# Shaping a nanobody against a TusA family sulfurtransferase

The surface in question, on a TusA family sulfurtransferase from Glaesserella sp., comprised the N-terminal strand, a nearby helix and the loop between them. The binder was a nanobody, numbered here sequentially along its chain.

Target: MEYQLDLSDYRCPLPVLMTKRALHSLMPGERLSVIVRHDVSLNDFALLCEKIGARLLQSECLNNGKWTLQFELQAVSSD

Starting nanobody: QVQLQESGGGLVQAGGSLRLSCTASGRTSGIFFMGWFRQAPGKDREFVAAIELGSDSTDNAGSVKGRFTISRDNAKNTVYLQMNSLKPEDTAVYYCAALTLGERGEPTFDLYWGQGTQVTVSS

The two are predicted to dock like this:
Amino acid sequence: MEYQLDLSDYRCPLPVLMTKRALHSLMPGERLSVIVRHDVSLNDFALLCEKIGARLLQSECLNNGKWTLQFELQAVSSD
Amino acid sequence: QVQLQESGGGLVQAGGSLRLSCTASGRTSGIFFMGWFRQAPGKDREFVAAIELGSDSTDNAGSVKGRFTISRDNAKNTVYLQMNSLKPEDTAVYYCAALTLGERGEPTFDLYWGQGTQVTVSS
């Protein structure tokens, strides 16, 4: 299952917070794609992934100055 | 269907303090984030401070770190912004914001804004 959110109207820190909340509502193996402004901190999204056990599968810069970021919530493990 | 009401803005001398309040009403049970943004004339709205309601974790923009403190009153659905050591560059309209979960089966959000309260810091 894959979900999509357009967060490109929101400025820091809203896209990271909204992505965090959305990932918490997914089941392991489900995916979320978000569209964000080009000026977001990709490092903040990487740190989010580490904290909640998600993986950033790809990032793509769109022609209109935005990014598409794809995440996958990982299965819970004892690591 | 969340309404936000700000109060506490005004005119203050540089170095002074103000405390802003924002009270949420309506369908408030789904709010997971409340915070403050500001907009100076000719500039884009920028983040000031936020509190995550489940964890009470807070975050401040670098430009106000150490000077502004966000807090909440759980019983009143109210957040506060204590602004100390105010500078003329803090002059702006301050907006309260709240994020709620959407009600559909997909991850969705609703973002609500208050009407804004003017803060003017004179030198």

All structures and binding changes below were computational predictions, not observations. Each mutant was built on and compared with the baseline, the best design up to that point. The starting nanobody had no reliably modelled position on the target.

## 1. Positions 32 and 101

Aspartate in place of Phe32 (CDR1) and valine in place of Leu101 (CDR3) were predicted to leave binding about the same. Neither design had a dependable placement, and the baseline stayed.

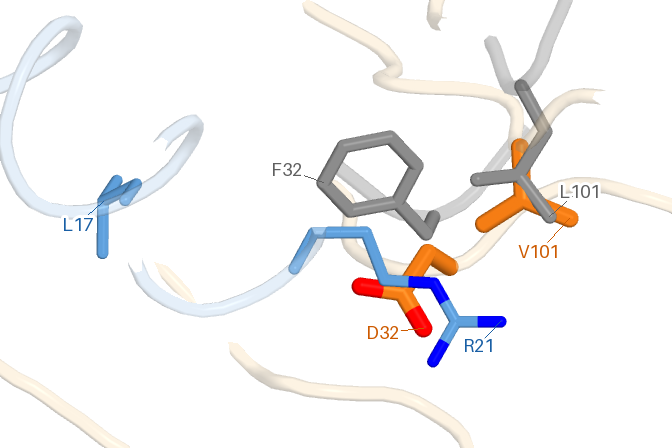
Binder Asp32 and Val101 with target Leu17 and Arg21; close-ups show old side chains in gray, new ones in orange and target residues in blue. In every panel, a dashed line is a polar contact in that particular model; the text goes by what most predictions agree on, which may be fewer bonds.

## 2. Positions 32 and 99

Tyrosine in place of Phe32, with valine in place of Leu99 (CDR3), was predicted to impair binding. The interface remained too uncertain to say why, and both were dropped.

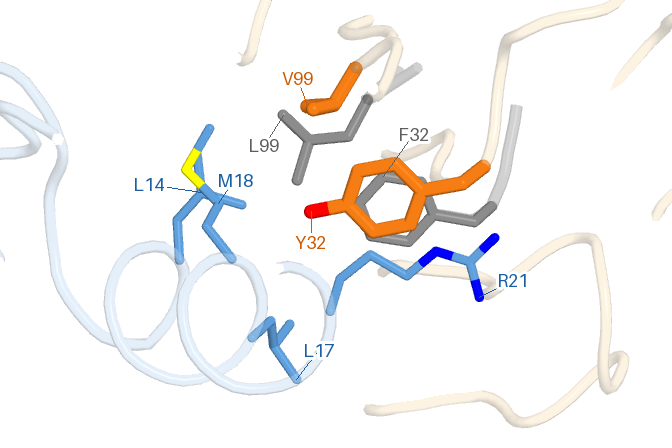
Binder Tyr32 and Val99 with target Leu14, Leu17, Met18 and Arg21.

## 3. Positions 52 and 109

This mutant carried aspartate in place of Glu52 (CDR2) and proline in place of Phe109 (CDR3). It was predicted to impair binding and was discarded, again without trustworthy contacts to interpret.

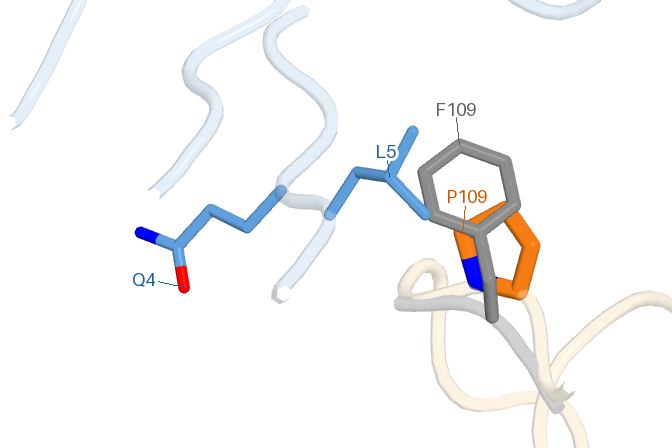
Proline in place of binder Phe109 beside target Gln4 and Leu5, with the old binder overlaid on the new pose.

## 4. Positions 32, 52 and 99

Tyrosine in place of Phe32, serine in place of Glu52 and phenylalanine in place of Leu99 were together predicted to impair binding. No clear binding mode emerged, so the starting design remained the baseline.

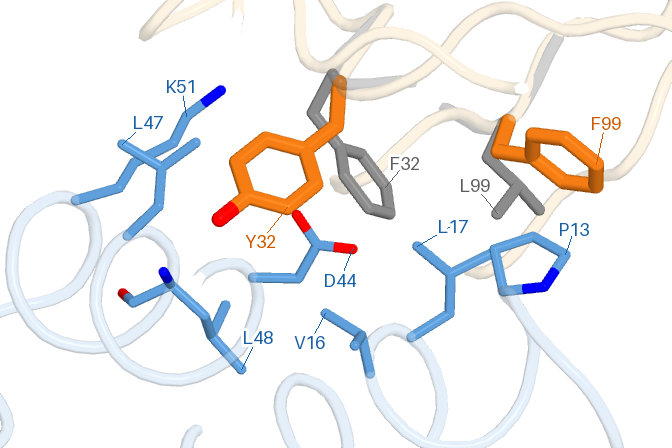
Binder Tyr32 and Phe99 near target Pro13, Val16, Leu17 and Leu47, with the old binder overlaid on the new pose.

## 5. Position 107

Isoleucine in place of Pro107 (CDR3) was predicted to improve binding. The nanobody now had a well-defined placement, with Ile107 against the target's strand residues Tyr3 and Leu5 and helix residue Ala22. Its branched hydrocarbon probably suited this nonpolar patch, and unlike proline it offered a backbone NH. This mutant became the baseline.

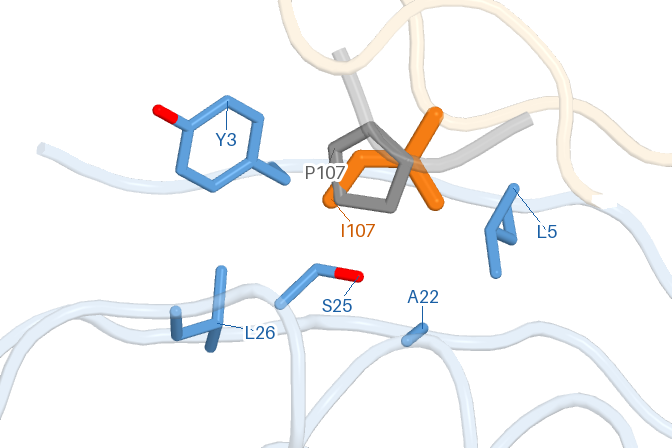
Isoleucine in place of binder Pro107 among target Tyr3, Leu5 and Ala22.

## 6. Positions 104 and 105

With glycine in place of Arg104 and proline in place of Gly105, both in CDR3, binding was predicted to improve. Neither position touched the target consistently before or after, so contacts did not explain the gain. Flexible glycine beside rigid proline may have favored a useful turn. Both were kept.

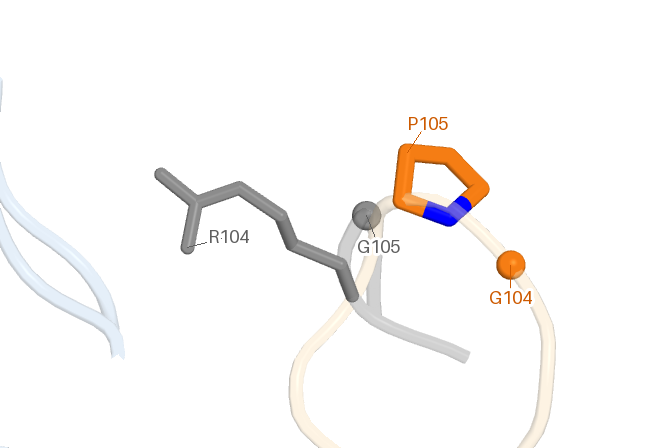
Binder Gly104 and Pro105, with the old binder overlaid on the new pose and no target residue close enough to draw.

## 7. Position 99

Lysine in place of Leu99 was predicted to impair binding severely. The leucine had rested against the target's Leu14 and Met18, whereas the mutant had no reliable placement. Burying a charge against this greasy helix face was probably costly, and leucine stayed.

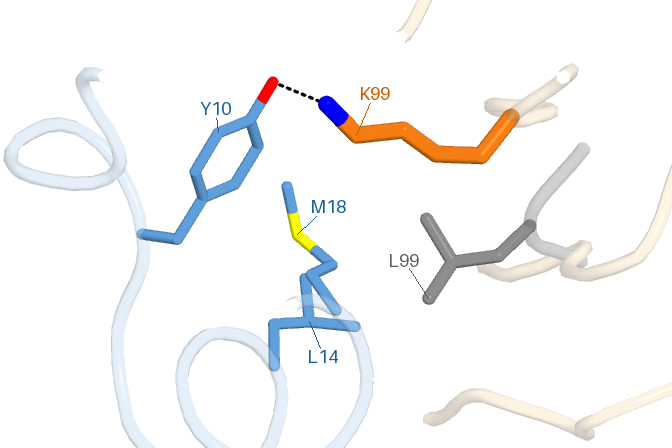
Lysine in place of binder Leu99 beside target Tyr10, Leu14 and Met18.

## 8. Positions 101, 107 and 109

Valine in place of Leu101, arginine in place of Ile107 and asparagine in place of Phe109 were predicted to impair binding greatly. In the baseline, Leu101 had met the target's Arg21, Ile107 its nonpolar patch, and Phe109 its Leu5, Met18, Arg21 and Ala22. The mutant's position became uncertain, and it was rejected. Putting polar groups into hydrophobic contacts was a plausible cause, though no mutation was isolated.

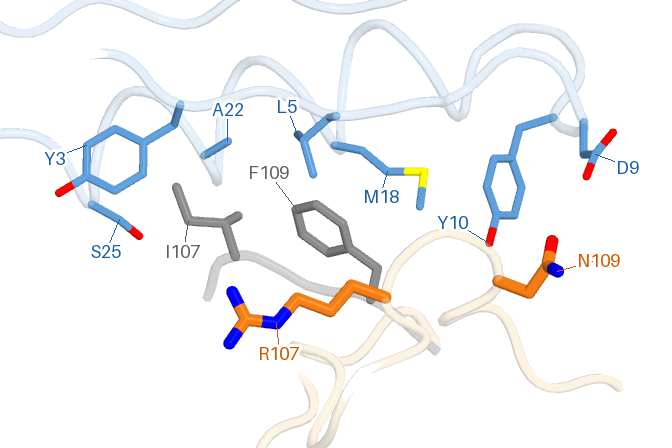
Binder Arg107 and Asn109 near target Tyr3, Leu5, Met18 and Ala22, with the mutant overlaid on the earlier pose.

## 9. Positions 108 and 109

Isoleucine in place of Thr108 (CDR3) and proline in place of Phe109 were predicted to improve binding. Position 108 made no lasting contact either way. Pro109 kept the target's Leu5 and Met18 but traded Arg21 and Ala22 for Leu7 and Tyr10. Binder Phe32 gained target Met18, Leu101 took over Ala22 from Ile107, and Pro105 reached target Met1.

The compact ring may have let the loop settle differently. Pro109 had also appeared in the discarded mutant 3, so its value probably depended on the accompanying residues. The pair entered the baseline.

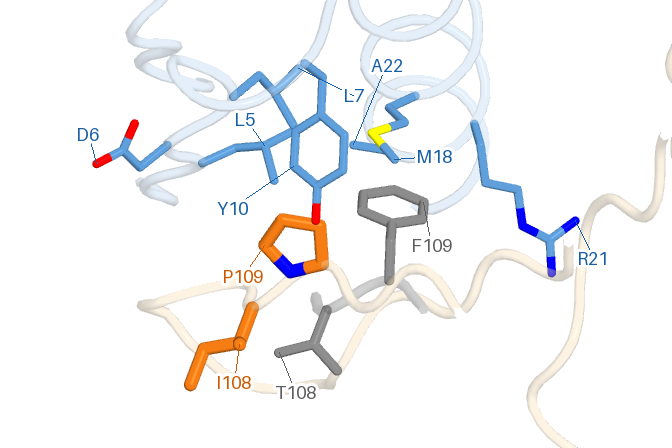
Binder Ile108 and Pro109 with target Leu5, Leu7, Tyr10 and Met18.

## 10. Positions 32, 104 and 106

A large impairment of binding was predicted for tyrosine in place of Phe32, serine in place of Gly104 and asparagine in place of Glu106 (CDR3). Phe32 had lain against the target's Met18 and Arg21, while Gly104 and Glu106 only grazed its Tyr3 and Gln4, respectively. The mutant lacked a dependable placement and was dropped. An awkward hydroxyl at 32 or a disturbed turn could have been responsible.

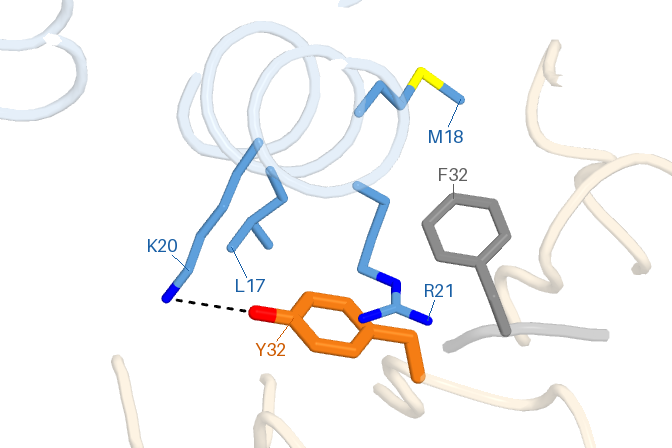
Tyrosine in place of binder Phe32 beside target Leu17, Met18, Lys20 and Arg21.

## 11. Positions 32 and 107

Methionine in place of Phe32, with tyrosine in place of Ile107, was predicted to impair binding. Met32 kept the target's Arg21 but lost Met18. Tyr107 preserved the isoleucine's contacts, including a backbone hydrogen bond to target Gln4, and added Ala22 and Leu32. Target Arg21 lost binder Leu101 but gained Phe33 and a salt bridge with Glu52. The added contacts apparently did not compensate for the rearranged packing, and the baseline held.

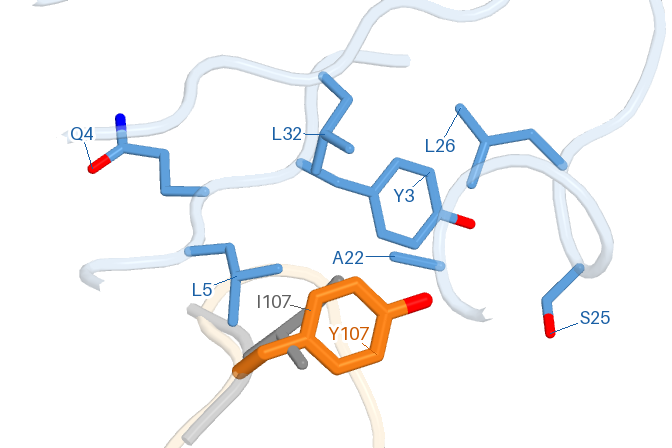
Tyrosine in place of binder Ile107 among target Tyr3, Gln4, Leu5, Ala22 and Leu32.

## 12. Positions 33, 110 and 111

Asparagine in place of Phe33 (CDR1), arginine in place of Asp110 and isoleucine in place of Leu111 (both CDR3) were predicted to improve binding greatly. Locally, little changed: position 33 loosened its contact with target Leu17, Arg110 brushed Met18 as well as Tyr10, and Ile111 stayed against Tyr10.

Elsewhere, the binder's framework Asp44 formed a salt bridge with target Arg11, Leu99 gained target Leu14, and Leu101 gained Met18. This suggested better overall seating, without crediting any single mutation. All three were carried forward.

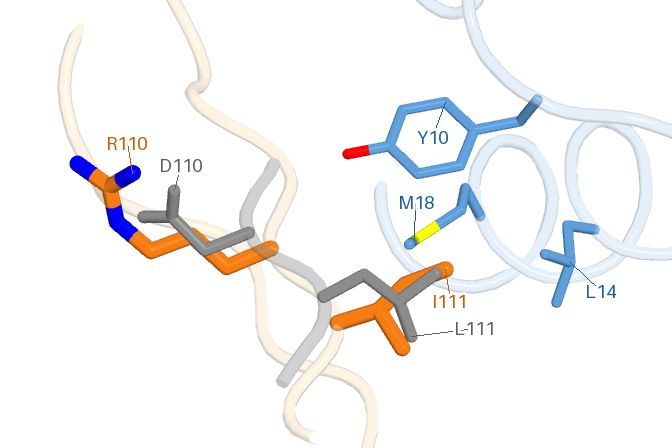
Binder Arg110 and Ile111 with target Tyr10, Leu14 and Met18.

## 13. Position 105

For arginine in place of Pro105, the prediction was sharply impaired binding. Proline had contacted the target's Met1 and made a backbone hydrogen bond with Gln4. Arginine merely skimmed Met1 and Tyr3, without that bond. The ring had probably held the backbone in position, and it was retained.

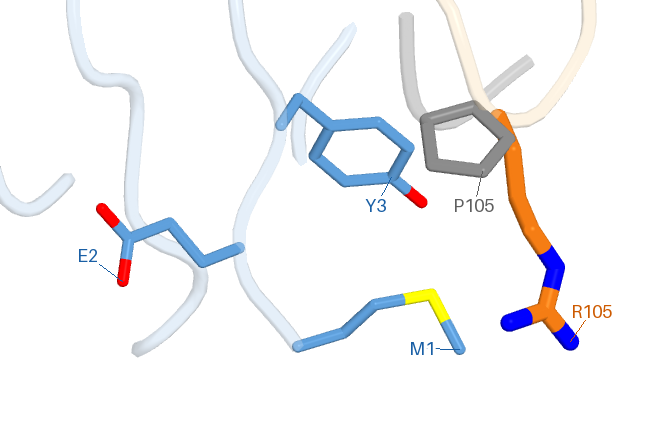
Arginine in place of binder Pro105 beside target Met1, Glu2 and Tyr3.

## 14. Position 107

Alanine in place of Ile107 was predicted to impair binding heavily. Isoleucine had contacted the target's Tyr3 and Leu5 and hydrogen-bonded to Gln4, but the mutant could not be placed reliably. Alanine still had a backbone NH, so the missing hydrophobic bulk was the likely cause. Isoleucine stayed.

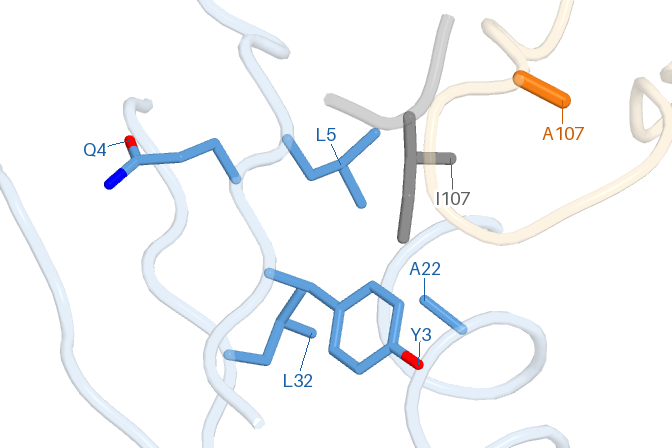
Alanine in place of binder Ile107 near target Tyr3, Gln4 and Leu5, with the mutant overlaid on the earlier pose.

## 15. Positions 101, 104 and 111

Isoleucine in place of Leu101, alanine in place of Gly104 and leucine in place of Ile111 were predicted to impair binding markedly. Position 101 kept the target's Met18, Arg21 and Ala22, Ala104 pressed closer to Tyr3, and Leu111 added Leu14 to Tyr10. Binder Phe32 also gained target Leu17. However, both Pro105 and Ile107 lost their backbone hydrogen bonds to target Gln4, which probably outweighed the extra packing. The mutant was rejected.

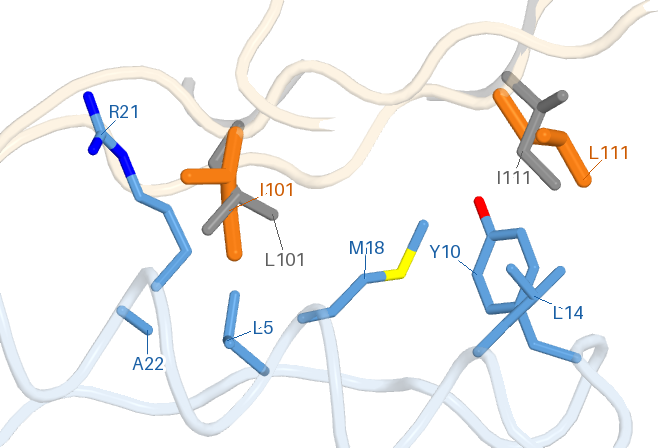
Binder Ile101 and Leu111 with target Tyr10, Leu14, Met18, Arg21 and Ala22.

## 16. Positions 55 and 106

Aspartate in place of Ser55 (CDR2) and isoleucine in place of Glu106 were predicted to leave binding essentially unchanged. Asp55 made a faint new contact with target Lys20, and position 106 still only grazed Gln4. The salt bridges from binder Asp44 to target Arg11 and from Glu52 to Lys20 disappeared, suggesting that neither was essential. The baseline stayed.

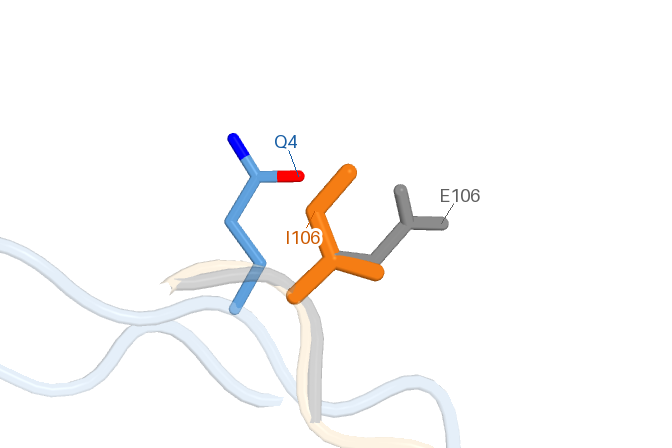
Isoleucine in place of binder Glu106 beside target Gln4.

## What the predictions favored

Mutant 12 was the best design overall, predicted to bind far better than the start through a well-defined interface.

Final nanobody: QVQLQESGGGLVQAGGSLRLSCTASGRTSGIFNMGWFRQAPGKDREFVAAIELGSDSTDNAGSVKGRFTISRDNAKNTVYLQMNSLKPEDTAVYYCAALTLGEGPEIIPRIYWGQGTQVTVSS

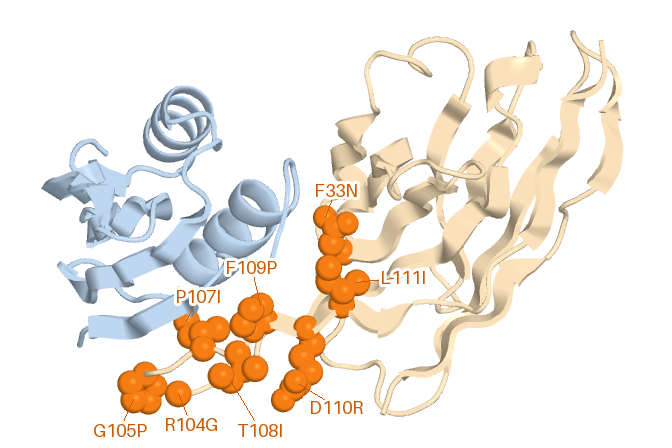
The final complex, with the target pale blue, the binder pale orange and side chains differing from the start as orange spheres.

The predictions favored a hydrophobic CDR3 spanning the target's strand and helix. Along the strand, this meant a rigid proline at binder position 105 and a sizeable branched side chain at 107, covering target Tyr3 and Leu5, with both backbones hydrogen-bonded to Gln4. Compact Pro109 met target Leu5, Leu7, Tyr10 and Met18, with a further hydrogen bond from its backbone to Tyr10, which Ile111 also contacted.

On the helix side, binder Leu99, Leu101 and Phe32 supplied nonpolar cover for target Leu14, Met18, Arg21 and Ala22. Framework Phe37 and Phe47 met target Leu14 and Pro13, respectively, while the salt bridges from binder Asp44 and Glu52 seemed secondary.

The changes to avoid, by these predictions, were a positive charge at 99, a small side chain at 107, loss of the proline at 105, and extra packing gained at the expense of backbone pairing with the target's Gln4.